# Reading a Binder Interface on CheW, Edit by Edit

## The target surface and the starting design

The target was CheW from Clostridium, an adaptor protein that helps connect bacterial chemoreceptors to the kinase CheA. The binder was a small designed protein of 69 residues.

Target sequence: MAVELNKFLTFNIGEEFYGIPVLNVKEIIGMLDITSVPKMPEYIKGIINLRGKIIPVMDLRIKFGIPSREYDARTCIIVIETEVLNQTRLTGMVVDTVSEVLDINKETIESPLACFGEVNKEYLTGIGKIKDKVIMLLEPINIMSTYEKDTI

Starting binder sequence: MPLSSARRYFAVLIRGGRVRVDALDEDDRGRIIPVEELLSGWILIGIFEAESPEEAERKARRFWERYRQ

Computed backbone of the complex, before any changes:
Amino acid sequence: MAVELNKFLTFNIGEEFYGIPVLNVKEIIGMLDITSVPKMPEYIKGIINLRGKIIPVMDLRIKFGIPSREYDARTCIIVIETEVLNQTRLTGMVVDTVSEVLDINKETIESPLACFGEVNKEYLTGIGKIKDKVIMLLEPINIMSTYEKDTI
Amino acid sequence: MPLSSARRYFAVLIRGGRVRVDALDEDDRGRIIPVEELLSGWILIGIFEAESPEEAERKARRFWERYRQ
Repeated sequence: MAVELNKFLTFNIGEEFYGIPVLNVKEIIGMLDITSVPKMPEYIKGIINLRGKIIPVMDLRIKFGIPSREYDARTCIIVIETEVLNQTRLTGMVVDTVSEVLDINKETIESPLACFGEVNKEYLTGIGKIKDKVIMLLEPINIMSTYEKDTI
Repeated sequence: MPLSSARRYFAVLIRGGRVRVDALDEDDRGRIIPVEELLSGWILIGIFEAESPEEAERKARRFWERYRQ
């Protein structure tokens, strides 16, 4: 139980490493055909049908302003589960690769403000360090809630 | 091509030199690299389109060699 609170699923967007708390990861799937939905922010690719459940999918490369590459064998959709306003929400995130789960000690996580100064990015909860790698830790609730604000 | 898509995708994982190949079903689109396996020290090499697990493993091995460079 306590070990999983410190565990992050790591993945790449471009050359940068990111982490999402394992507790929020519902599943990892290969690329599916995404059905576009009109009048959505560009980073919302559309929806997918996952075992009968309609799930929105976002592309974090677009949301972060990172140059996109063509999809390849490593491209995955990470299905994230969060609880917002007492409701369970599922969202897919397109990422360039998914690699492994790492244990990151909470006490070694740096604040984004301490590292970057005045950074207005609510979706970053911290900066983790593993060996010689820097991992940007994401807050799934804030990522998902911001797209809801953009669509209303 | 209804059924060929389900047999056309494989997840290839590695752990301590061992390779595992899991067929993914198209109806599911849908799975599935269980998070438990990643928690057990398996590393996902990628998801590969192939007609067989053997072909998927070959593609994954070539990809892995380039990725490590």

The site on CheW poses a mixed chemical problem. Much of it is greasy: Leu9, Val22, Val25, Ile28, Ile29, Leu32, Leu50, Val98 and Val101 offer nonpolar surface that water covers poorly. Around these lie charged residues, with Lys26, Arg51, Arg74 and Lys133 positive and Glu100 negative. A binder has to cover the greasy part snugly without leaving a charge stranded or setting like charges together.

Every structure and every effect on binding described here was computed; none was measured at the bench. In each step, edits were made to the best design so far, called the template. The starting design could not be placed on CheW with any confidence, so its own contacts are unknown.

## The binder's loop and first helix

Step 1 combined Ile32Val in a loop, Val35Leu in the first helix and Ile43Lys in the third strand. What the old residues touched could not be said, for lack of a reliable starting structure. Predicted binding was improved, and the triple edit became the template. In the new model, Val32 rested against target Glu27, Leu35 made light contact with Val25 and Ile28, and Lys43 lay against Ser99. Leu35 probably suited its nonpolar neighbors, but the three edits came together and none can be credited alone.

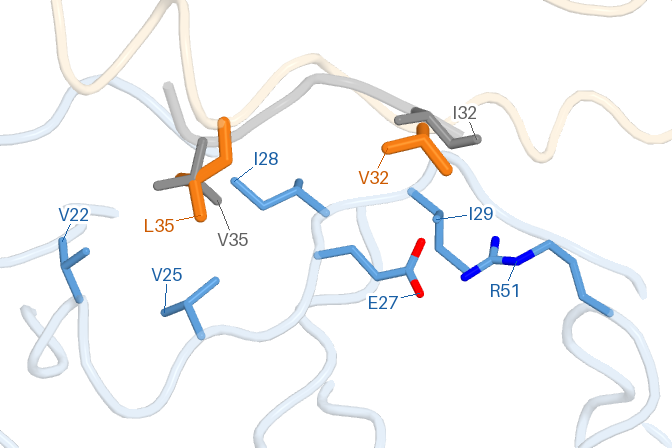
Close-up of Ile32Val and Val35Leu, old side chains gray and new ones orange, with target Val22, Val25, Glu27, Ile28, Ile29 and Arg51 in blue. The close-ups each come from a single predicted structure, whose polar contacts are dashed; the text goes by what most predictions agree on, which may be fewer bonds.

Step 2 was a single loop edit, Arg29Lys. Arg29 had lightly touched target Gly30, Met31 and Leu32. Predicted binding was essentially unchanged, and the template stayed as it was. Lys29 kept only the brush with Leu32, while the binder's Arg31 gained a backbone-to-backbone hydrogen bond with target Gly30 and a side-chain hydrogen bond to the backbone of Met31. The edit preserved the positive charge, which may be why so little changed.

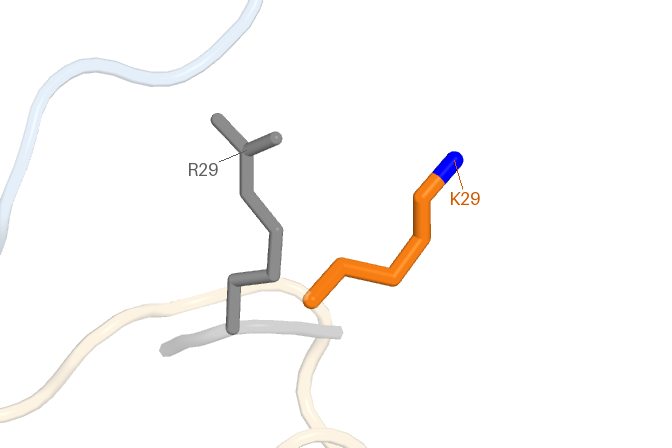
Close-up of Arg29Lys, with the old binder laid onto the new pose and no target residue near enough to be drawn.

Step 3 changed three leucines of the first helix: Leu35His, Leu38Met and Leu39Val. Leu35 had lightly met Val25 and Ile28; Leu38 had grazed Leu9, Ile28, Ser99 and Val101; Leu39 had pressed on Val101. The combination was predicted to be strongly deleterious, and the template was kept. No trustworthy placement of the variant emerged, so its new contacts are unknown. Polar histidine probably sat poorly against nonpolar surface, though the shares of the three edits cannot be separated.

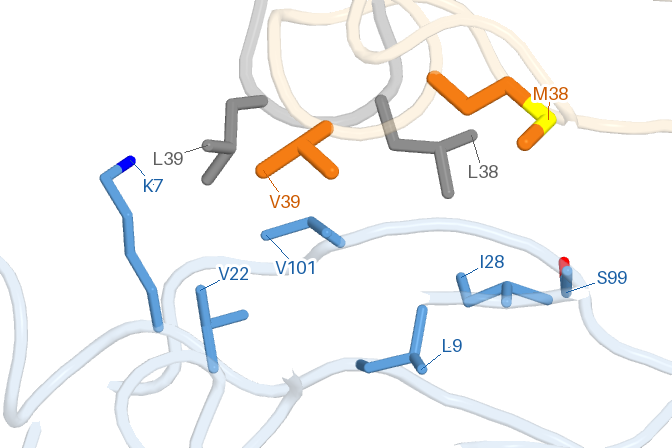
Close-up of Leu38Met and Leu39Val, laid onto the template's pose, with target Lys7, Leu9, Val22, Ile28, Ser99 and Val101.

Step 4 returned to the loop with Asp28Met. Asp28 had made no lasting contact with the target. The edit was predicted to be neutral, and the template did not change. Met28 did settle against target Leu50 and Arg51, yet this added contact brought no predicted gain. The contacts do not say what offset it.

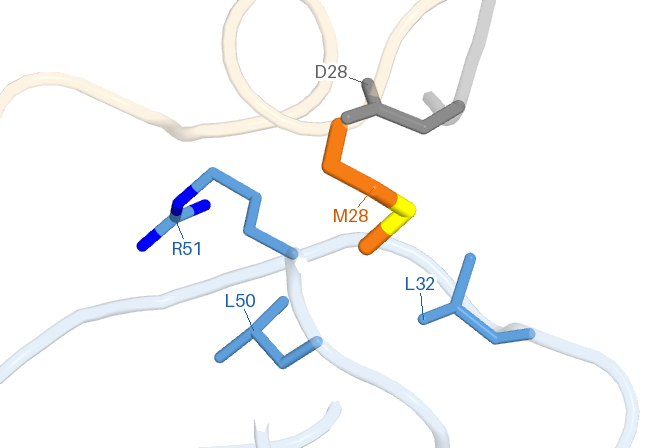
Close-up of Asp28Met, with the old binder laid onto the new pose and target Leu32, Leu50 and Arg51 drawn.

## The third strand and the loop beside it

Step 5 was Gly46Asn, in the third strand. Gly46, with no side chain, had made no lasting contact with CheW. The edited design was predicted to bind far more tightly, and it became the template. Asn46 itself only grazed target Arg74, but the whole pose shifted. Arg31 now paired backbone to backbone with target Gly30 and rested on it, and Ile33 packed against Ile29; Lys43 lost its contact with Ser99, and Phe63 its contact with Arg74. So light a touch from Asn46 hardly explains so large a gain, which may owe more to the shift.

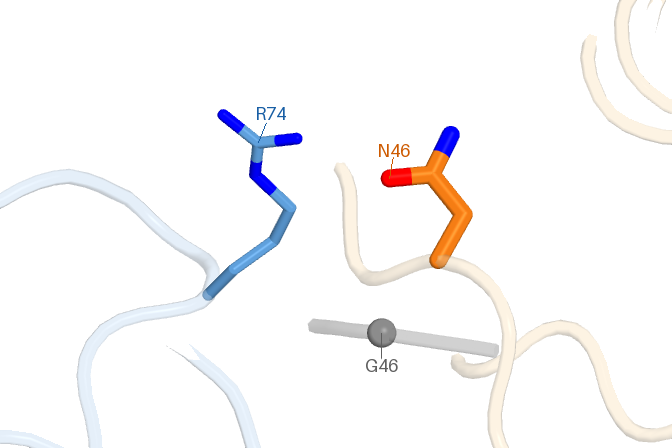
Close-up of Gly46Asn beside target Arg74.

Step 6 joined Arg29Gln and Ile33Gly in the loop with Leu35Ile in the first helix. In the new template, Arg29 formed a salt bridge with target Glu27 and lay on Leu50, though near the like charge of Arg51. Ile33 shared a backbone-to-backbone hydrogen bond with Ile28 and covered Ile28, Ile29 and Cys76, while Leu35 packed on Val25. Predicted binding was greatly reduced, so the template stood. The variant could not be docked reliably. Glycine has no side chain to cover that nonpolar patch, a likely part of the loss, but the edits were not tested apart.

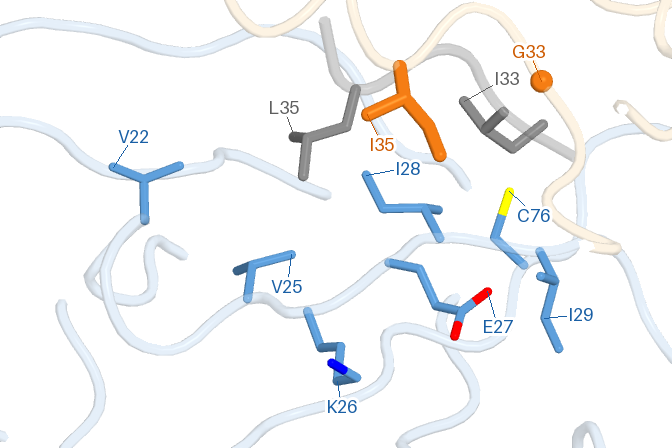
Close-up of Ile33Gly and Leu35Ile, laid onto the template's pose, with target Val22, Val25, Lys26, Glu27, Ile28, Ile29 and Cys76.

Step 7 combined Gly30Val in the loop with Lys43Ile and Asn46Gly in the third strand. The binder's Gly30 had lightly touched target Leu32, Lys43 had packed on and formed a salt bridge with Glu100, and Asn46 had grazed Arg74. The modelled interaction became much weaker, and the template was retained. Val30 now covered Ile29, Leu32 and Leu50, and Ile43 still lay on Glu100 but without the salt bridge. Gly46 touched nothing lastingly; Phe63 regained Arg74, while Ile33 lost Cys76 and Ile47 lost Arg74. Losing the charge pair with Glu100 probably hurt, though the trio leaves each share open.

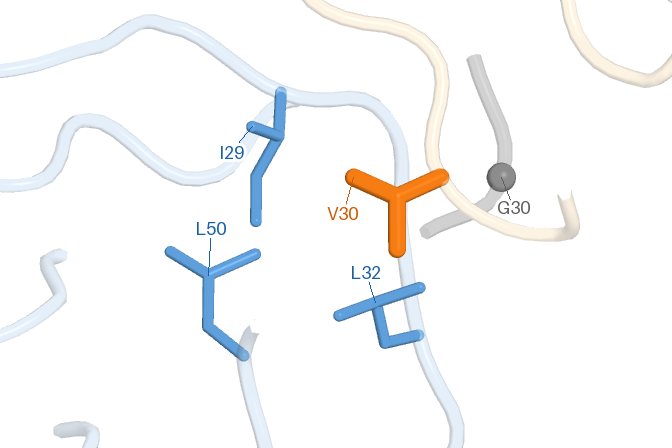
Close-up of Gly30Val with target Ile29, Leu32 and Leu50.

Step 8 tested Leu38Glu alone in the first helix. Leu38 had made light contacts with Leu9, Ile28, Val98, Ser99 and Val101. The variant was predicted to bind far more weakly, leaving the template in place. Its position on the target became uncertain. A negative charge facing mostly nonpolar residues is the likely reason.

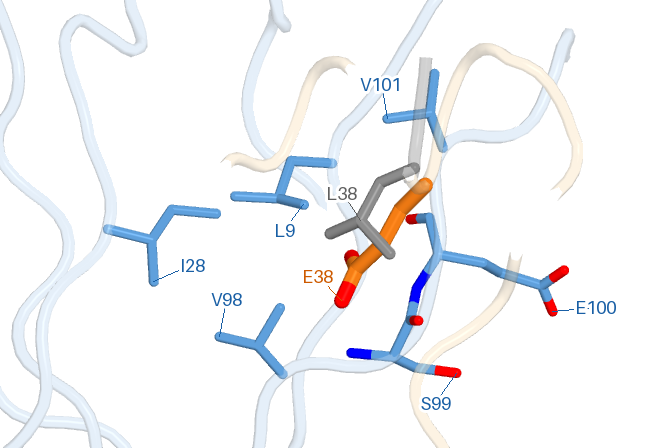
Close-up of Leu38Glu, laid onto the template's pose, with target Leu9, Ile28, Val98, Ser99, Glu100 and Val101.

Step 9 was Ile47Ala in the third strand, where Ile47 had packed on target Ala73 and Arg74. Predicted binding was weaker, and the template was unchanged. Ala47 still met both residues, Leu44 gained contact with Val98, and Lys43 came near the like charge of Lys133. The smaller side chain probably buried less nonpolar surface.

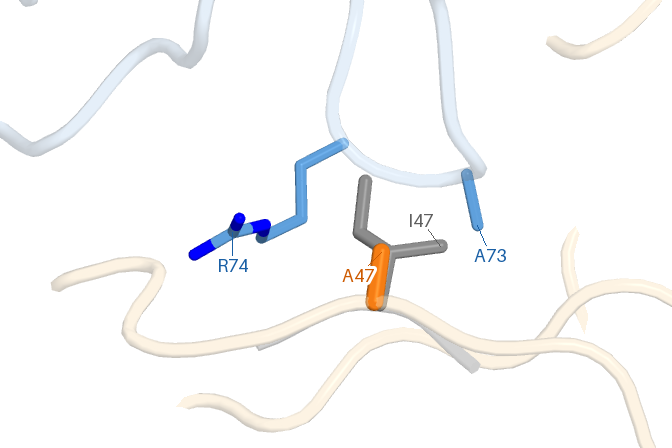
Close-up of Ile47Ala with target Ala73 and Arg74.

Step 10 altered three positions in the same strand: Leu44Phe, Asn46Leu and Phe48Pro. Leu44 had paired backbone to backbone with Ser99, Asn46 had grazed Arg74, and Phe48 had lightly touched Ala73. Together the edits were predicted to be strongly deleterious, and the template remained. Phe44 kept the backbone pairing, Leu46 packed on Arg74 and made a backbone hydrogen bond to it, and Pro48 rested on Ala73. The pose shifted, however: Ile33 lost Ile29, and Ile47 lost both Ala73 and Arg74. Those losses may outweigh the local gains, but no single edit can be blamed.

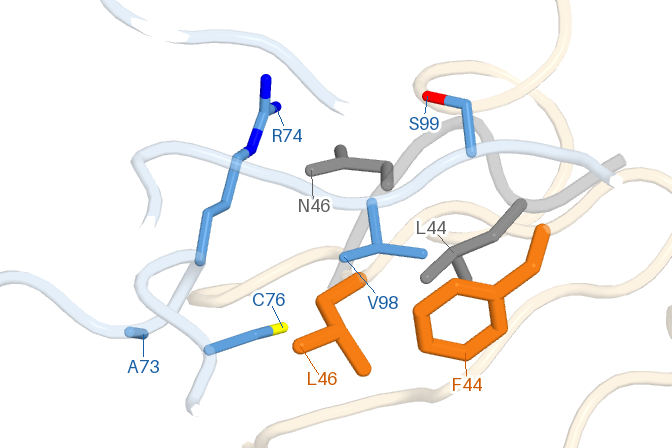
Close-up of Leu44Phe and Asn46Leu with target Ala73, Arg74, Cys76, Val98 and Ser99.

## The first helix, with loop and strand partners

Step 11 went back to position 38 with Leu38Phe. The leucine's light contacts were those listed in step 8. Predicted binding was much reduced, and the template was carried on. Once more, no dependable pose was found. Phenylalanine is nonpolar too, so its greater bulk is the likelier problem.

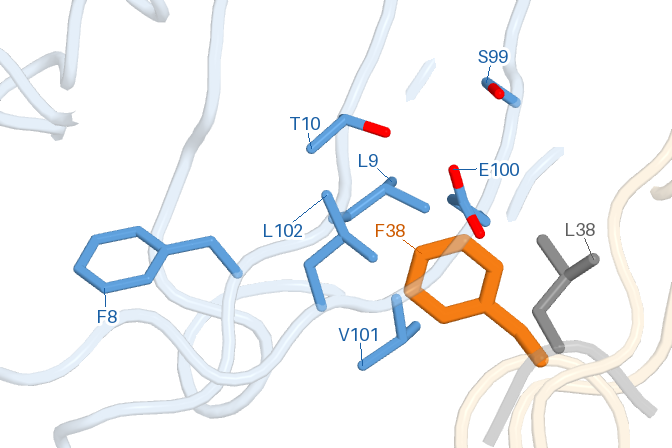
Close-up of Leu38Phe, laid onto the template's pose, with target Phe8, Leu9, Thr10, Ser99, Glu100, Val101 and Leu102.

Step 12 paired Leu38Ile with Val32Ile in the loop and Phe48Asp in the third strand. Val32 had brushed target Ile28, Leu38 had its usual light contacts, and Phe48 had touched Ala73. The modelled interaction was far weaker, so the template held. Ile32 still brushed Ile28, but Ile38 now packed on Glu100 instead of its former neighbors, and Asp48 had no lasting contact. Moving a nonpolar side chain onto a charged residue may have cost binding, though the edits cannot be disentangled.

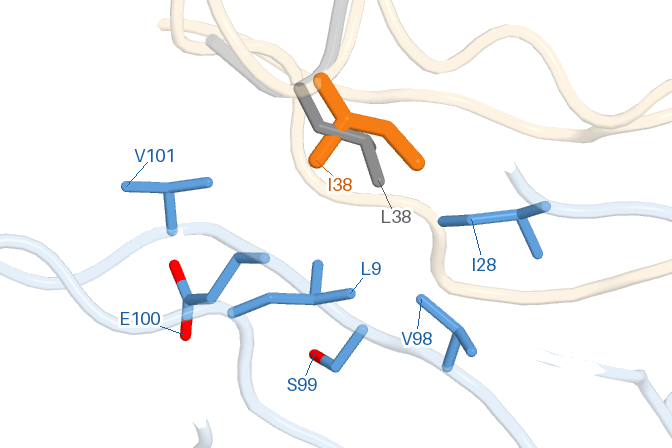
Close-up of Leu38Ile with target Leu9, Ile28, Val98, Ser99, Glu100 and Val101.

Step 13 brought together Arg31Glu, Leu38Gln and Phe48Arg. Arg31 had paired backbone to backbone with target Gly30 and rested on it; Leu38 and Phe48 had made the light contacts already described. This set was predicted to be strongly deleterious, and the template survived. The binder could not be located convincingly on CheW. Polar glutamine probably suited the nonpolar surroundings of position 38 poorly, but the charge changes at 31 and 48 may also have contributed.

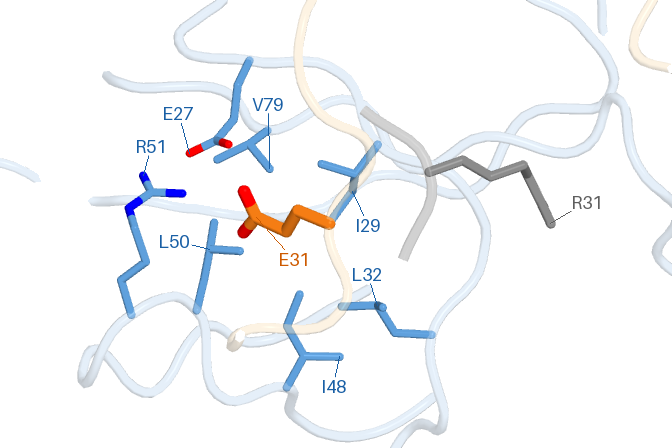
Close-up of Arg31Glu, laid onto the template's pose, with target Glu27, Ile29, Leu32, Ile48, Leu50, Arg51 and Val79.

Step 14 combined Asp28Asn and Arg31Lys in the loop with Leu35Val in the first helix. Asp28 had no lasting contact, Arg31 paired with and lay on target Gly30, and Leu35 packed on Val25. Predicted binding fell sharply, and the template was kept. Asn28 made no lasting contact either. Lys31 retained both contacts with Gly30 and added a side-chain hydrogen bond to the backbone of Ala73; Arg29 gained Leu32, and Val35 packed on Ile28 rather than Val25. The shorter side chain at 35 may have mattered, but the contacts do not account for so large a drop.

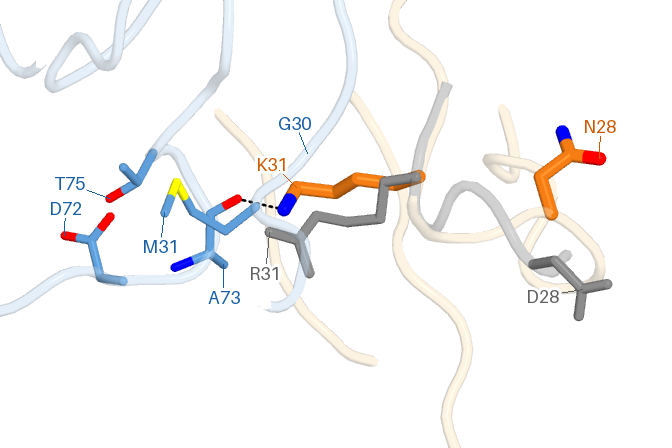
Close-up of Arg31Lys and Asp28Asn with target Gly30, Met31, Asp72, Ala73 and Thr75.

## Loop, second helix and strand edge

Step 15 tried Gly30Val by itself. The binder's Gly30 had only brushed target Leu32. The edit was predicted to be beneficial, and the design carrying it became the template. Val30 packed on Ile29, Leu32 and Leu50, so the added nonpolar surface probably helped. The same contacts had appeared in step 7, which suggests that the loss there came from the companion edits, without showing which.

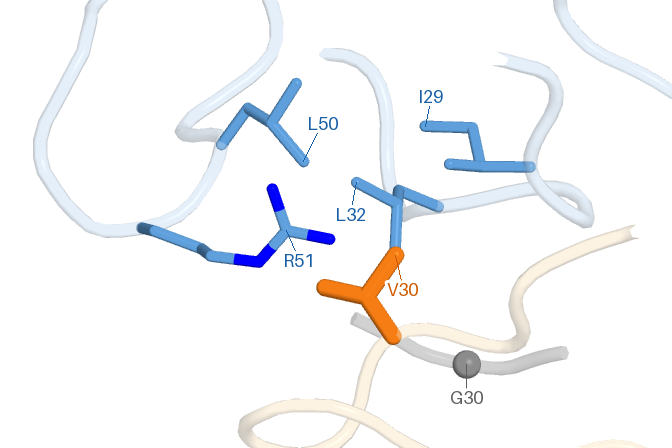
Close-up of Gly30Val with target Ile29, Leu32, Leu50 and Arg51.

Step 16 joined Asp28Glu in the loop with Phe63Glu and Tyr67Arg in the second helix. Asp28 now lightly touched target Arg51, while Phe63 and Tyr67 had no lasting contacts. The variant was predicted to bind far more weakly, and the template stayed. None of the three new residues held a lasting contact. One faint touch lost does not explain the size of the drop.

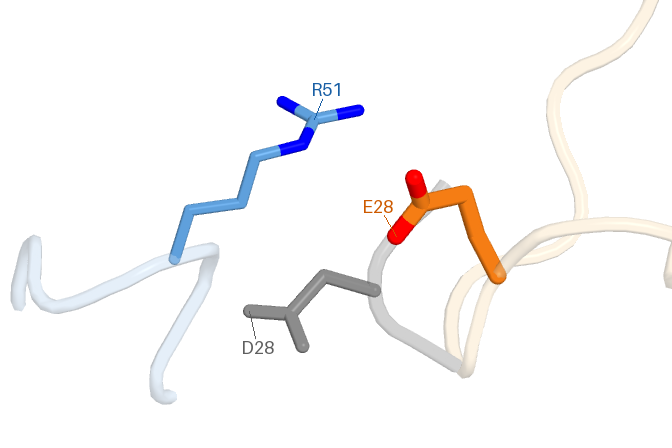
Close-up of Asp28Glu near target Arg51.

Step 17 changed Leu39Asp in the first helix and Ile47Leu and Phe48Leu in the third strand. Leu39 had packed on Val22 and Val101, Ile47 on Ala73 and Arg74, and Phe48 had brushed Ala73. Predicted binding was reduced, and the template was not replaced. Asp39 formed a salt bridge with target Lys7, Leu47 kept both partners, and Leu48 lost its contact. Leu35 gained Val25, but Asp27 lost its salt bridge with Arg51, and Val30 its hold on Leu32. The new charge pair probably did not repay the nonpolar contacts lost at 39, although the edits were not separated.

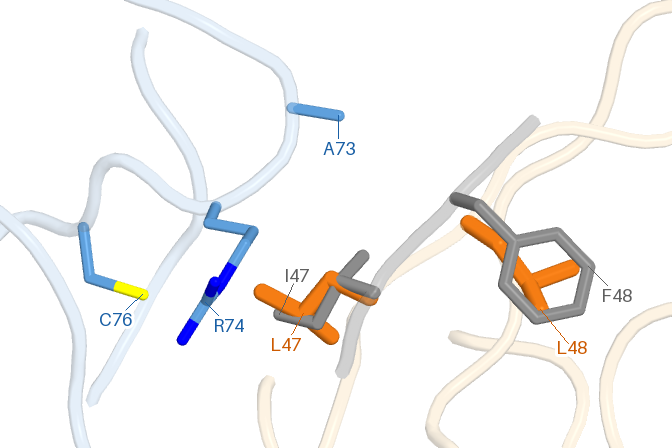
Close-up of Ile47Leu and Phe48Leu with target Ala73, Arg74 and Cys76.

Step 18 was Leu44Tyr, at the position whose backbone paired with Ser99. The edit was predicted to be deleterious, and the template went forward unchanged. Tyr44 kept that pairing and packed on Val98; Arg31 gained a side-chain hydrogen bond to the backbone of Ala73, and Leu35 gained Val25. These contacts look favorable, so they leave the weaker prediction unexplained.

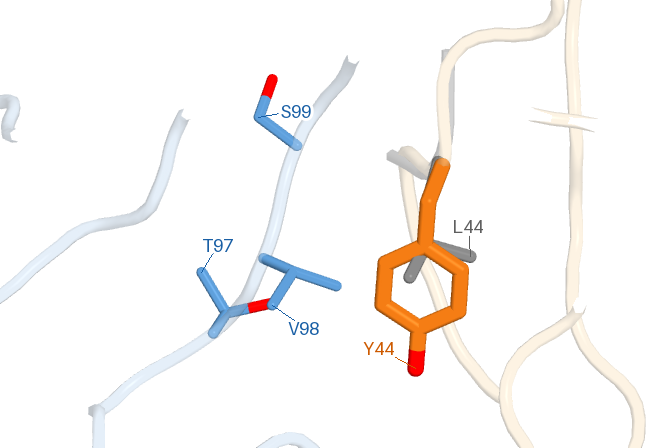
Close-up of Leu44Tyr with target Thr97, Val98 and Ser99.

Step 19 was Leu35Ala in the first helix. Leu35 had lightly touched Val22, Val25, Lys26 and Ile28. Predicted binding was much weaker, and the template remained. The variant had no reliable pose. Alanine is smaller and probably left this mostly nonpolar patch less well covered.

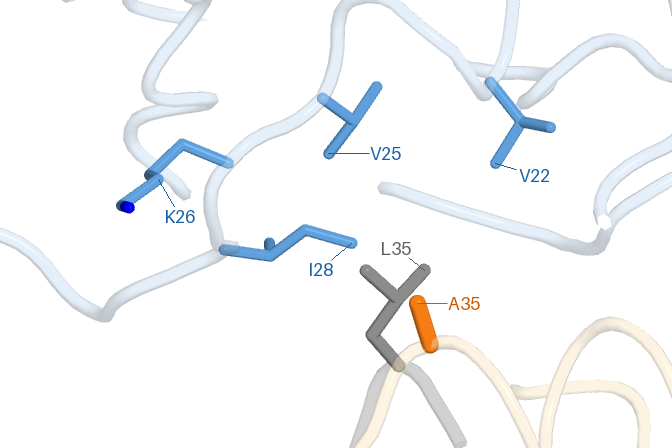
Close-up of Leu35Ala, laid onto the template's pose, with target Val22, Val25, Lys26 and Ile28.

The best design overall was therefore the template from step 15, carrying Gly30Val, Ile32Val, Val35Leu, Ile43Lys and Gly46Asn. It was predicted to bind far more tightly than the starting design, with a confidently modelled interface.

Best binder sequence: MPLSSARRYFAVLIRGGRVRVDALDEDDRVRVIPLEELLSGWKLINIFEAESPEEAERKARRFWERYRQ

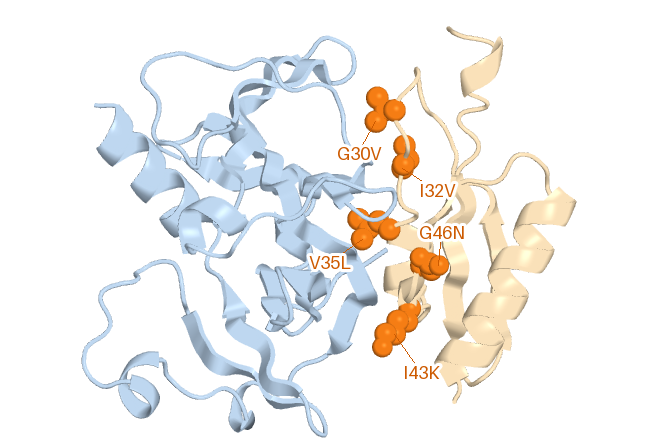
The whole complex, with the target pale blue, the binder pale orange and the side chains that differ from the start shown as orange spheres.

## What this target wants from a binder

The predictions favor a nonpolar loop and first helix against the greasy center of CheW. Val30 covers Ile29, Leu32 and Leu50, and its benefit was seen in isolation. Ile33 covers Ile28, Ile29 and Cys76; its replacement by glycine failed only in company. In the helix, leucine is favored at 35, 38 and 39. Alanine at 35, and glutamate or phenylalanine at 38, were each strongly unfavorable alone, so both size and polarity seem to matter. The evidence at 39 comes only from combined edits.

At the strand, the predictions favor isoleucine at 47 over alanine, against Ala73 and Arg74, and leucine at 44 over tyrosine. Asn46 brought a large gain over glycine by itself, though its light contact does not explain why. Lys43 suits Glu100 by charge, but was tested only alongside other edits. Phe48 is best left alone for now: every set that replaced it did worse, with no set isolating it.

Charge needs a partner. Asp27 pairs with Arg51 in the best model, although position 27 was never edited. Arg31 lies by Gly30, and both sets that changed it lost binding. Positions 28 and 29 look more tolerant, since Asp28Met and Arg29Lys were each neutral alone. Above all, the predictions advise against putting charge or excess bulk at position 38, trimming the side chains at 35 and 47, or counting a new contact as a gain in itself: several variants gained contacts and were still predicted to bind more weakly.